# Substitutions in a minibinder against a Marinobacterium recombinase

The target was a resolvase/invertase-type recombinase catalytic domain-containing protein from an unclassified Marinobacterium.

Target sequence: MSLFGYASIHDDEGKAQLQARLADSARVAGIELDSVAFEETSEPIQLLKILDKLKSGDLLLLSKVYDFTRLSSDQFAKVAQVLLEKQISIAACDVLDSVISLRSNDKARYLTSQVLIEMIAQQSQPARV

Starting binder: PLEEVEEILDRALSFFEDTGVAPFLVRFFERFLERYGLDDPSDNDLDEEAYILVASTFADVAKYFARRRERRRR

Predicted complex (target, then binder):
Amino acid sequence: MSLFGYASIHDDEGKAQLQARLADSARVAGIELDSVAFEETSEPIQLLKILDKLKSGDLLLLSKVYDFTRLSSDQFAKVAQVLLEKQISIAACDVLDSVISLRSNDKARYLTSQVLIEMIAQQSQPARV
Amino acid sequence: PLEEVEEILDRALSFFEDTGVAPFLVRFFERFLERYGLDDPSDNDLDEEAYILVASTFADVAKYFARRRERRRR
């Protein structure tokens, strides 16, 4: 089980600030942060590389929910499918309870991850019931 | 354990009344609970800690989207 960090560069947030945020959250989760990738463009190239490396049971820590909500509906659907297929749990630094859930049991970790994924998916498709 | 979840949801719903997203999010969360078999805490194998974390995570994410919507209105 490895913890991967991901942050898109947006607004005035620099890499050092984002890396510190990810490191602080990894400390809260009680899990060593294995690596961090930064996305400097609008295309999720680095995210897709992480998804390719992820193994079943690995964890993905986002610097913020925006790292996923910035994606198009089609892009996020592909990301979510990979996360589901590989049984990857996610958390976001700006959703503290999702970070806390990473140190909890496997069921809590998975279900809180599904809350994040499904809520993001629902918001990317506001015209559907 | 149920009382803590209701309290978390009540605080989230109170916050959402001012943003206009609450009815959609409540229905979403009710359907989420049904899908994962969490709508009756006495009938599932989810421990108390996990139940509370799921509800509080939902509340936090809902607050994120409510704040994002408010910023866009300005």

All structures and binding outcomes here are predictions, with no experimental measurements behind them.

## Step 1: F65R

The takeaway for F65R was that predicted binding deteriorated. On binder helix 3, F65 had rested against target T69, M119, I120 and Q123, whereas arginine reached only Q122. A charged side chain probably suited this largely nonpolar patch poorly, and the starting design remained the running best.

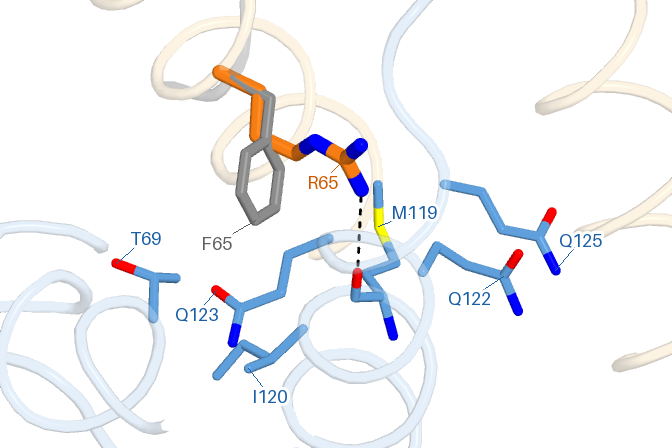
F65R, with the old side chain in gray, the new one in orange, and target residues including T69, M119, I120, Q122 and Q123 in blue. Here and below, any dashes link polar atoms that lie close in one sampled model; the text goes by what most predictions agree on, which may be fewer bonds.

## Step 2: A50Q

The binder with A50Q was a predicted hit comparable to the running best. Alanine and glutamine both touched target A108 from helix 3, so the longer side chain found no new partner. A50 stayed.

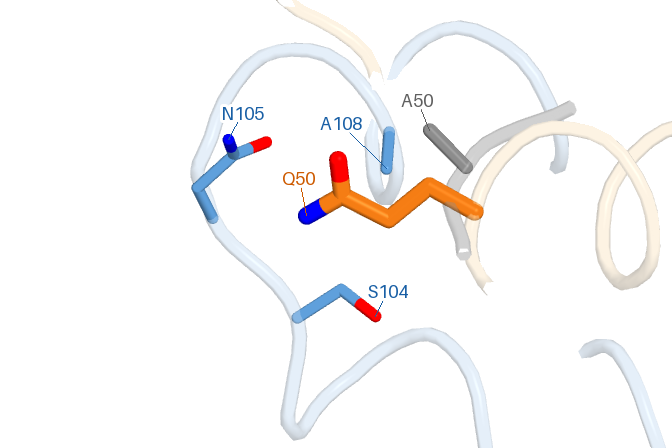
A50Q beside target S104, N105 and A108.

## Step 3: L46I

Under L46I, computed affinity held steady. The binder's loop leucine had leaned on target K107 and L111, while isoleucine made no lasting contact, suggesting that this packing mattered little. The substitution was not kept.

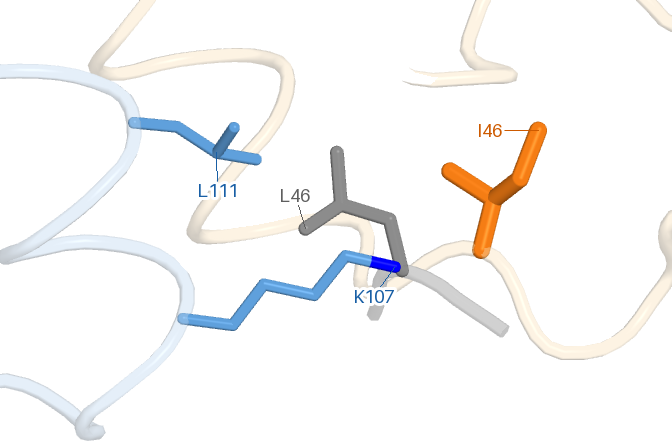
L46I with target K107 and L111.

## Step 4: L25E

If L25E went ahead, the running best was expected to be outperformed. On helix 2, leucine had only grazed target M119, whereas glutamate hydrogen-bonded to target Q123. Binder F28 and V54 also gained packing against target V115. A polar partner plausibly suited this edge of the interface better, and L25E was carried forward.

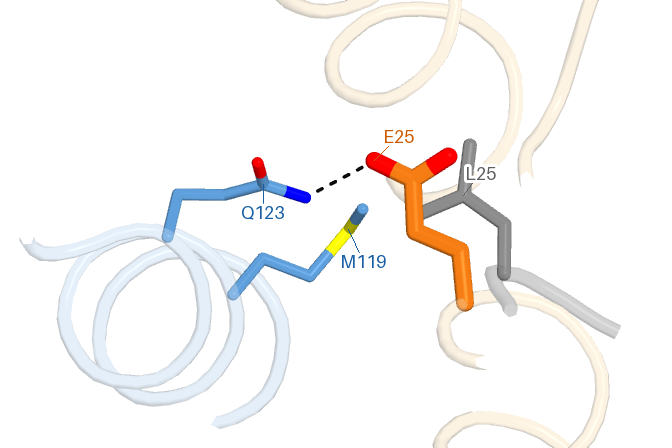
L25E near target M119 and Q123.

## Step 5: F32Y+V54I+F65M

Following F32Y+V54I+F65M, the design was predicted to bind more weakly. On helix 2, Y32 kept the old ring's contacts and added a hydrogen bond to the target's L111 backbone. On helix 3, I54 traded target V115 for T112, and M65 lost target T69. No single substitution could be blamed, and none was kept.

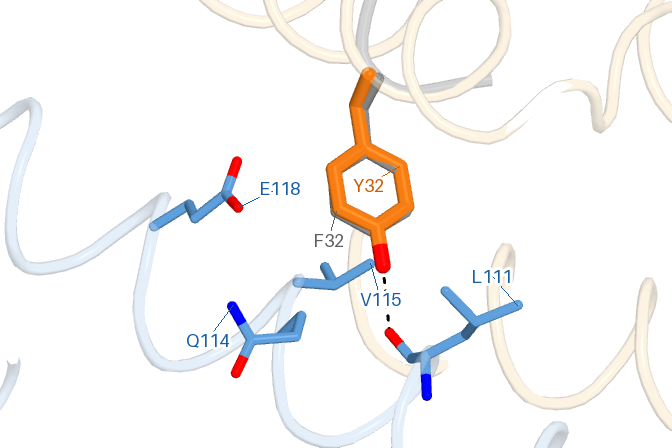
F32Y among target L111, Q114, V115 and E118.

## Step 6: D60Q

For D60Q, the takeaway was that modelled binding held steady. On helix 3, D60 had placed its negative charge near target D97. Glutamine removed that pairing and hydrogen-bonded to the backbone of target L96 and D97. The contacts did not explain why this brought no gain, and D60 stayed.

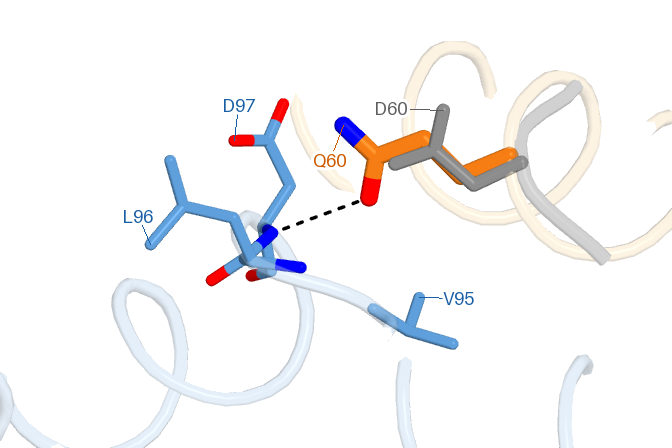
D60Q alongside target V95, L96 and D97.

## Step 7: V54S

The binder with V54S was a weaker predicted hit than the running best. Valine had fitted against target L111 and V115, which the smaller, polar serine hardly reached. Lost hydrophobic packing was the likely cost, and V54 was retained.

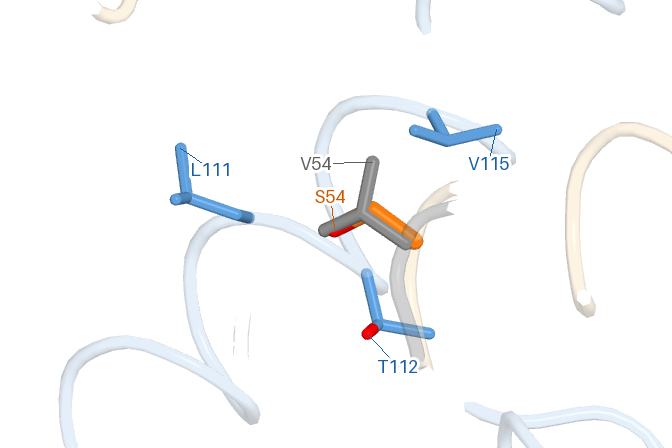
V54S facing target L111, T112 and V115.

## Step 8: R35K+D45H+A50K

Under R35K+D45H+A50K, predicted affinity went down. On helix 2, K35 preserved the salt bridge to target E118, while loop residue H45 lost the backbone hydrogen bond that D45 had made to target K107. Binder K50 gained a salt bridge to target D106. That new charge pair evidently could not carry the combination, which was dropped with its individual effects unresolved.

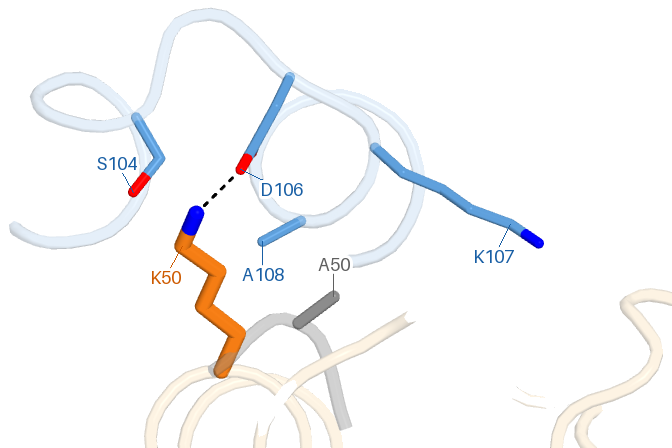
A50K with target S104, D106, K107 and A108.

## Step 9: F28M

If F28M went ahead, the running best was expected to remain the better binder. From helix 2, F28 had spanned target V115, E118, M119 and Q122, but methionine kept only M119 and Q122. The broad ring probably covered this target helix better than a flexible chain could, and it was retained.

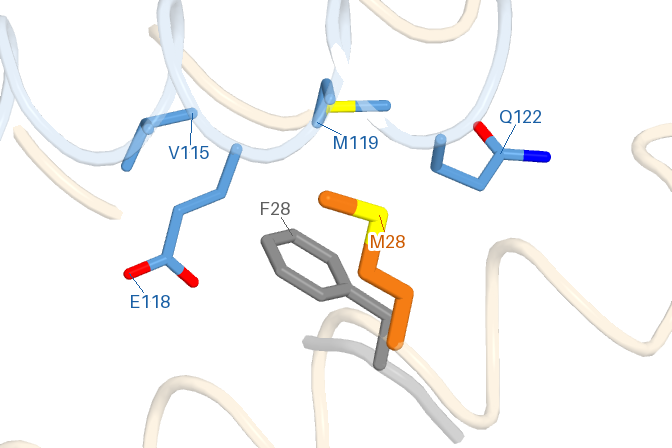
F28M against target V115, E118, M119 and Q122.

## Step 10: F32L

Following F32L, the design was predicted to bind far more weakly. Phenylalanine had lain across target Q114, V115 and E118, whereas leucine touched only E118. Hydrophobicity alone seemed insufficient without the ring's reach and flat face. F32 stayed.

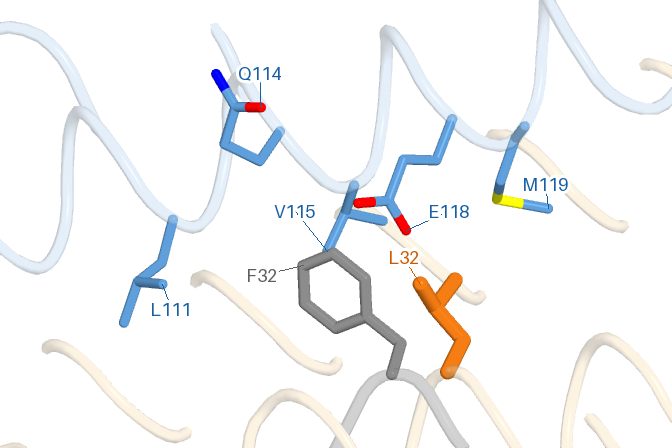
F32L amid target L111, Q114, V115, E118 and M119.

## Step 11: Y64F+F65S+R68Q

The takeaway for Y64F+F65S+R68Q was that computed binding deteriorated sharply. Along helix 3, F64 lacked tyrosine's hydrogen bond to target T69, S65 gave up packing against target T69 and I120, and Q68 lost a glancing contact with T69. Removing the binder's F65 ring was a plausible contributor, given step 1, but was not isolated here. The set was discarded.

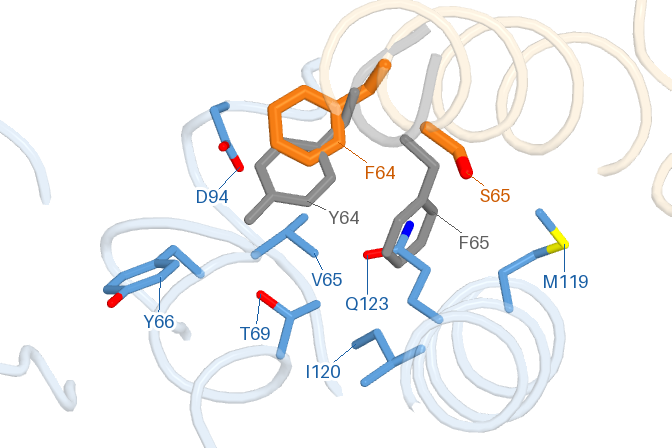
Y64F+F65S with target V65, Y66, T69, D94, M119, I120 and Q123.

## Step 12: F32V

The binder with F32V was a far weaker predicted hit than the running best and was set aside. It could not be placed reliably on the target, so its contacts were unknown. As with leucine, the smaller side chain presumably failed to replace the ring over target Q114, V115 and E118.

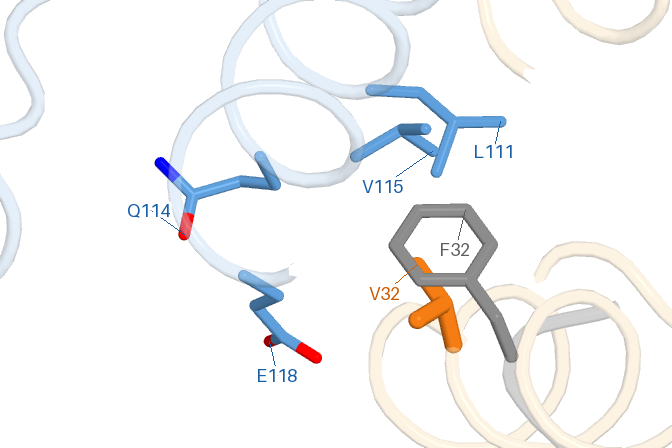
F32V with target L111, Q114, V115 and E118.

## Step 13: I8L+L53A+Y64I

Under I8L+L53A+Y64I, predicted affinity went up. Position 8, on helix 1, had no stable target contact before or after. On helix 3, A53 gave up leucine's packing against target D97, I100 and S101, while I64 met target D94 in place of V65 and T69.

Elsewhere, binder D47 gained a salt bridge to target K107 and binder D60 a hydrogen bond to the target's D97 backbone, although binder E25 lost its bond to target Q123. Smaller side chains may have let helix 3 settle differently, but none could be credited alone. All three substitutions joined L25E in the running best.

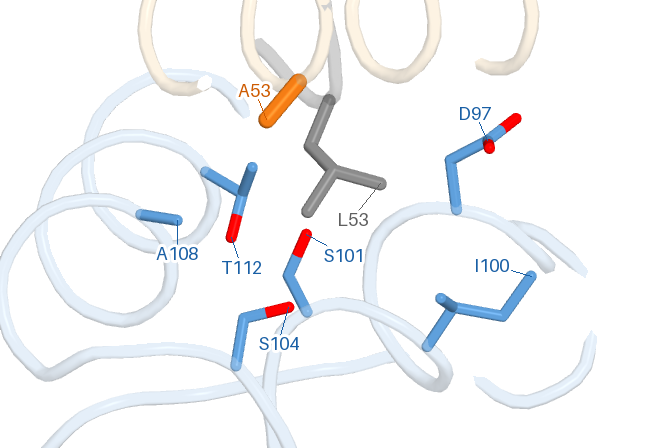
L53A near target D97, I100, S101, S104, A108 and T112.

## Step 14: F65Q

If F65Q went ahead, the running best was expected to be the better binder by far. Binder F65 had nestled among target V65, T69, M119 and Q123, while glutamine touched only target Y66. A polar amide apparently could not replace that packing, and F65 stayed.

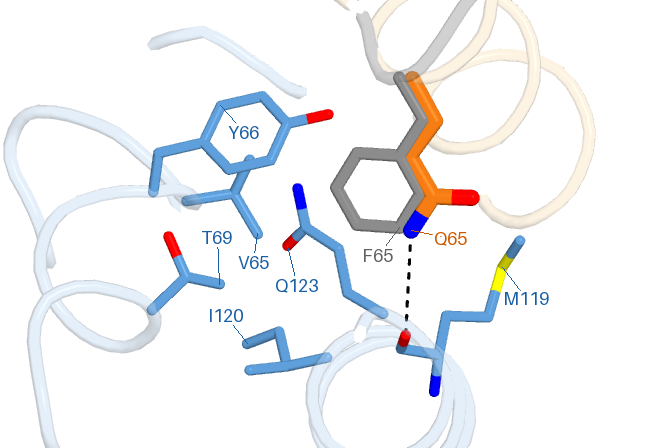
F65Q among target V65, Y66, T69, M119, I120 and Q123.

## Step 15: P1S+D18R+F65Q

Following P1S+D18R+F65Q, the design was predicted to bind more weakly and was not kept. Binder loop positions 1 and 18 made no lasting target contact in either form. Q65 hydrogen-bonded to target Y66 and Q123 but lost the ring's packing against target V65, T69 and M119. Those bonds may have softened the loss relative to step 14, though the role of the loop substitutions was unclear.

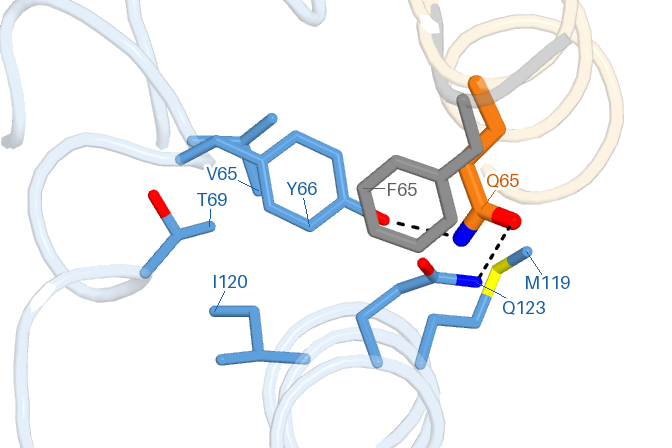
F65Q beside target V65, Y66, T69, M119, I120 and Q123.

## Step 16: F28N+D39A+R71A

For F28N+D39A+R71A, the takeaway was a steep decline in modelled binding. N28 merely brushed target Q122, where phenylalanine had covered E118, M119 and Q122. Binder positions 39, in a loop, and 71, on helix 3, held no steady target contact before or after. The lost ring was thus the likeliest cause, though unproven, and the set was dropped.

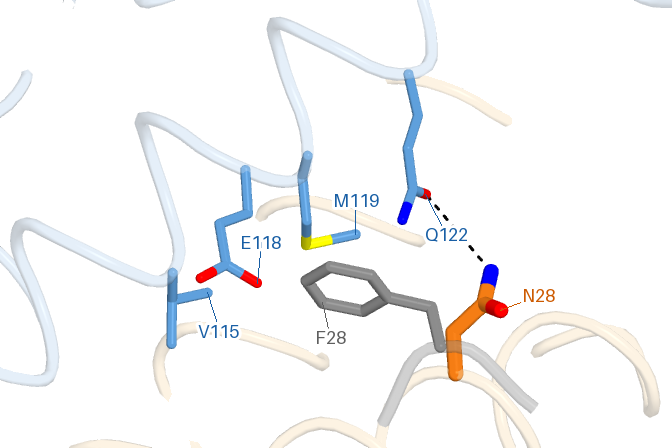
F28N facing target V115, E118, M119 and Q122.

## Step 17: A22L+D60Q+F65Q

The binder with A22L+D60Q+F65Q was a far weaker predicted hit than the running best. Its loop position 22 remained without a steady contact. Q60 hydrogen-bonded to target L96 and D97, and Q65 to target Q123 and the M119 backbone. However, most of the F65 packing vanished, as did the bonds from binder Y36 to target Q114 and E118. The result resembled that of F65Q alone, and nothing was carried forward.

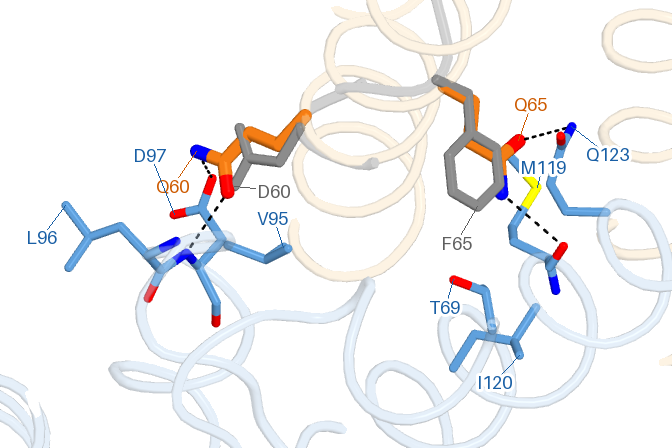
D60Q+F65Q with target T69, V95, L96, D97, M119, I120 and Q123.

## Step 18: L38F

Under L38F, computed affinity fell sharply. Both side chains touched target L111 from a binder loop, but nearby binder Y36 lost its hydrogen bonds to target Q114 and E118. The bulkier ring may have displaced that neighbour, and L38 stayed.

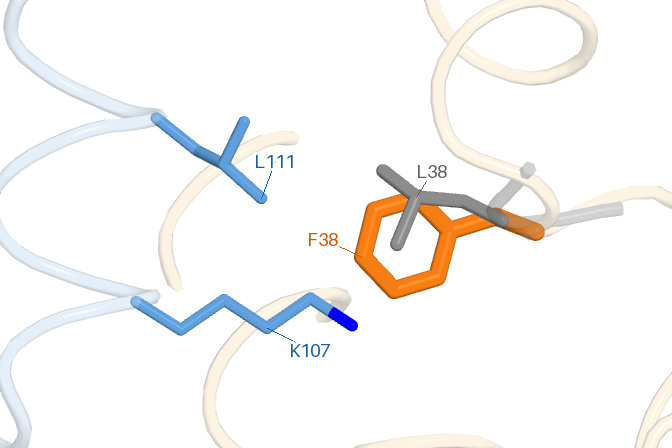
L38F next to target K107 and L111.

## The overall best design

The overall best carried I8L+L25E+L53A+Y64I. It was predicted to bind far better than the starting design, with a confidently modelled interface.

Final binder: PLEEVEELLDRALSFFEDTGVAPFEVRFFERFLERYGLDDPSDNDLDEEAYIAVASTFADVAKIFARRRERRRR

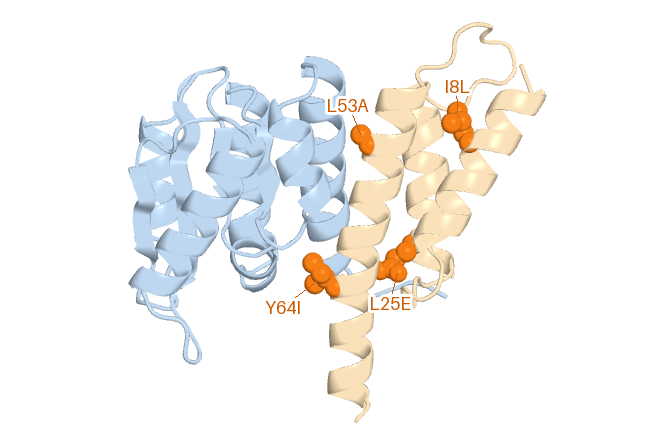
The whole final complex, with the target in pale blue, the binder in pale orange and the side chains changed by I8L+L25E+L53A+Y64I as orange spheres.

## What this target wants from a binder

The predictions favored broad hydrophobic coverage of the target helix running through L111, V115 and M119. Phenylalanine was preferred at binder positions 28, 32 and 65, where every design with a replacement fared worse, supported by valine at 54 and leucine at 38. Beside this packing, binder R35 paired with target E118, and binder Y36 hydrogen-bonded to target Q114 and E118.

The predictions also favored glutamate at binder position 25, and smaller side chains at 53 and 64 when introduced together with I8L. They argued against shrinking the central rings, placing polar or charged side chains at 65, using serine at 54 or adding a ring at 38. Extra hydrogen bonds at 60 brought no predicted gain, and those at 65 did not make up for lost aromatic packing.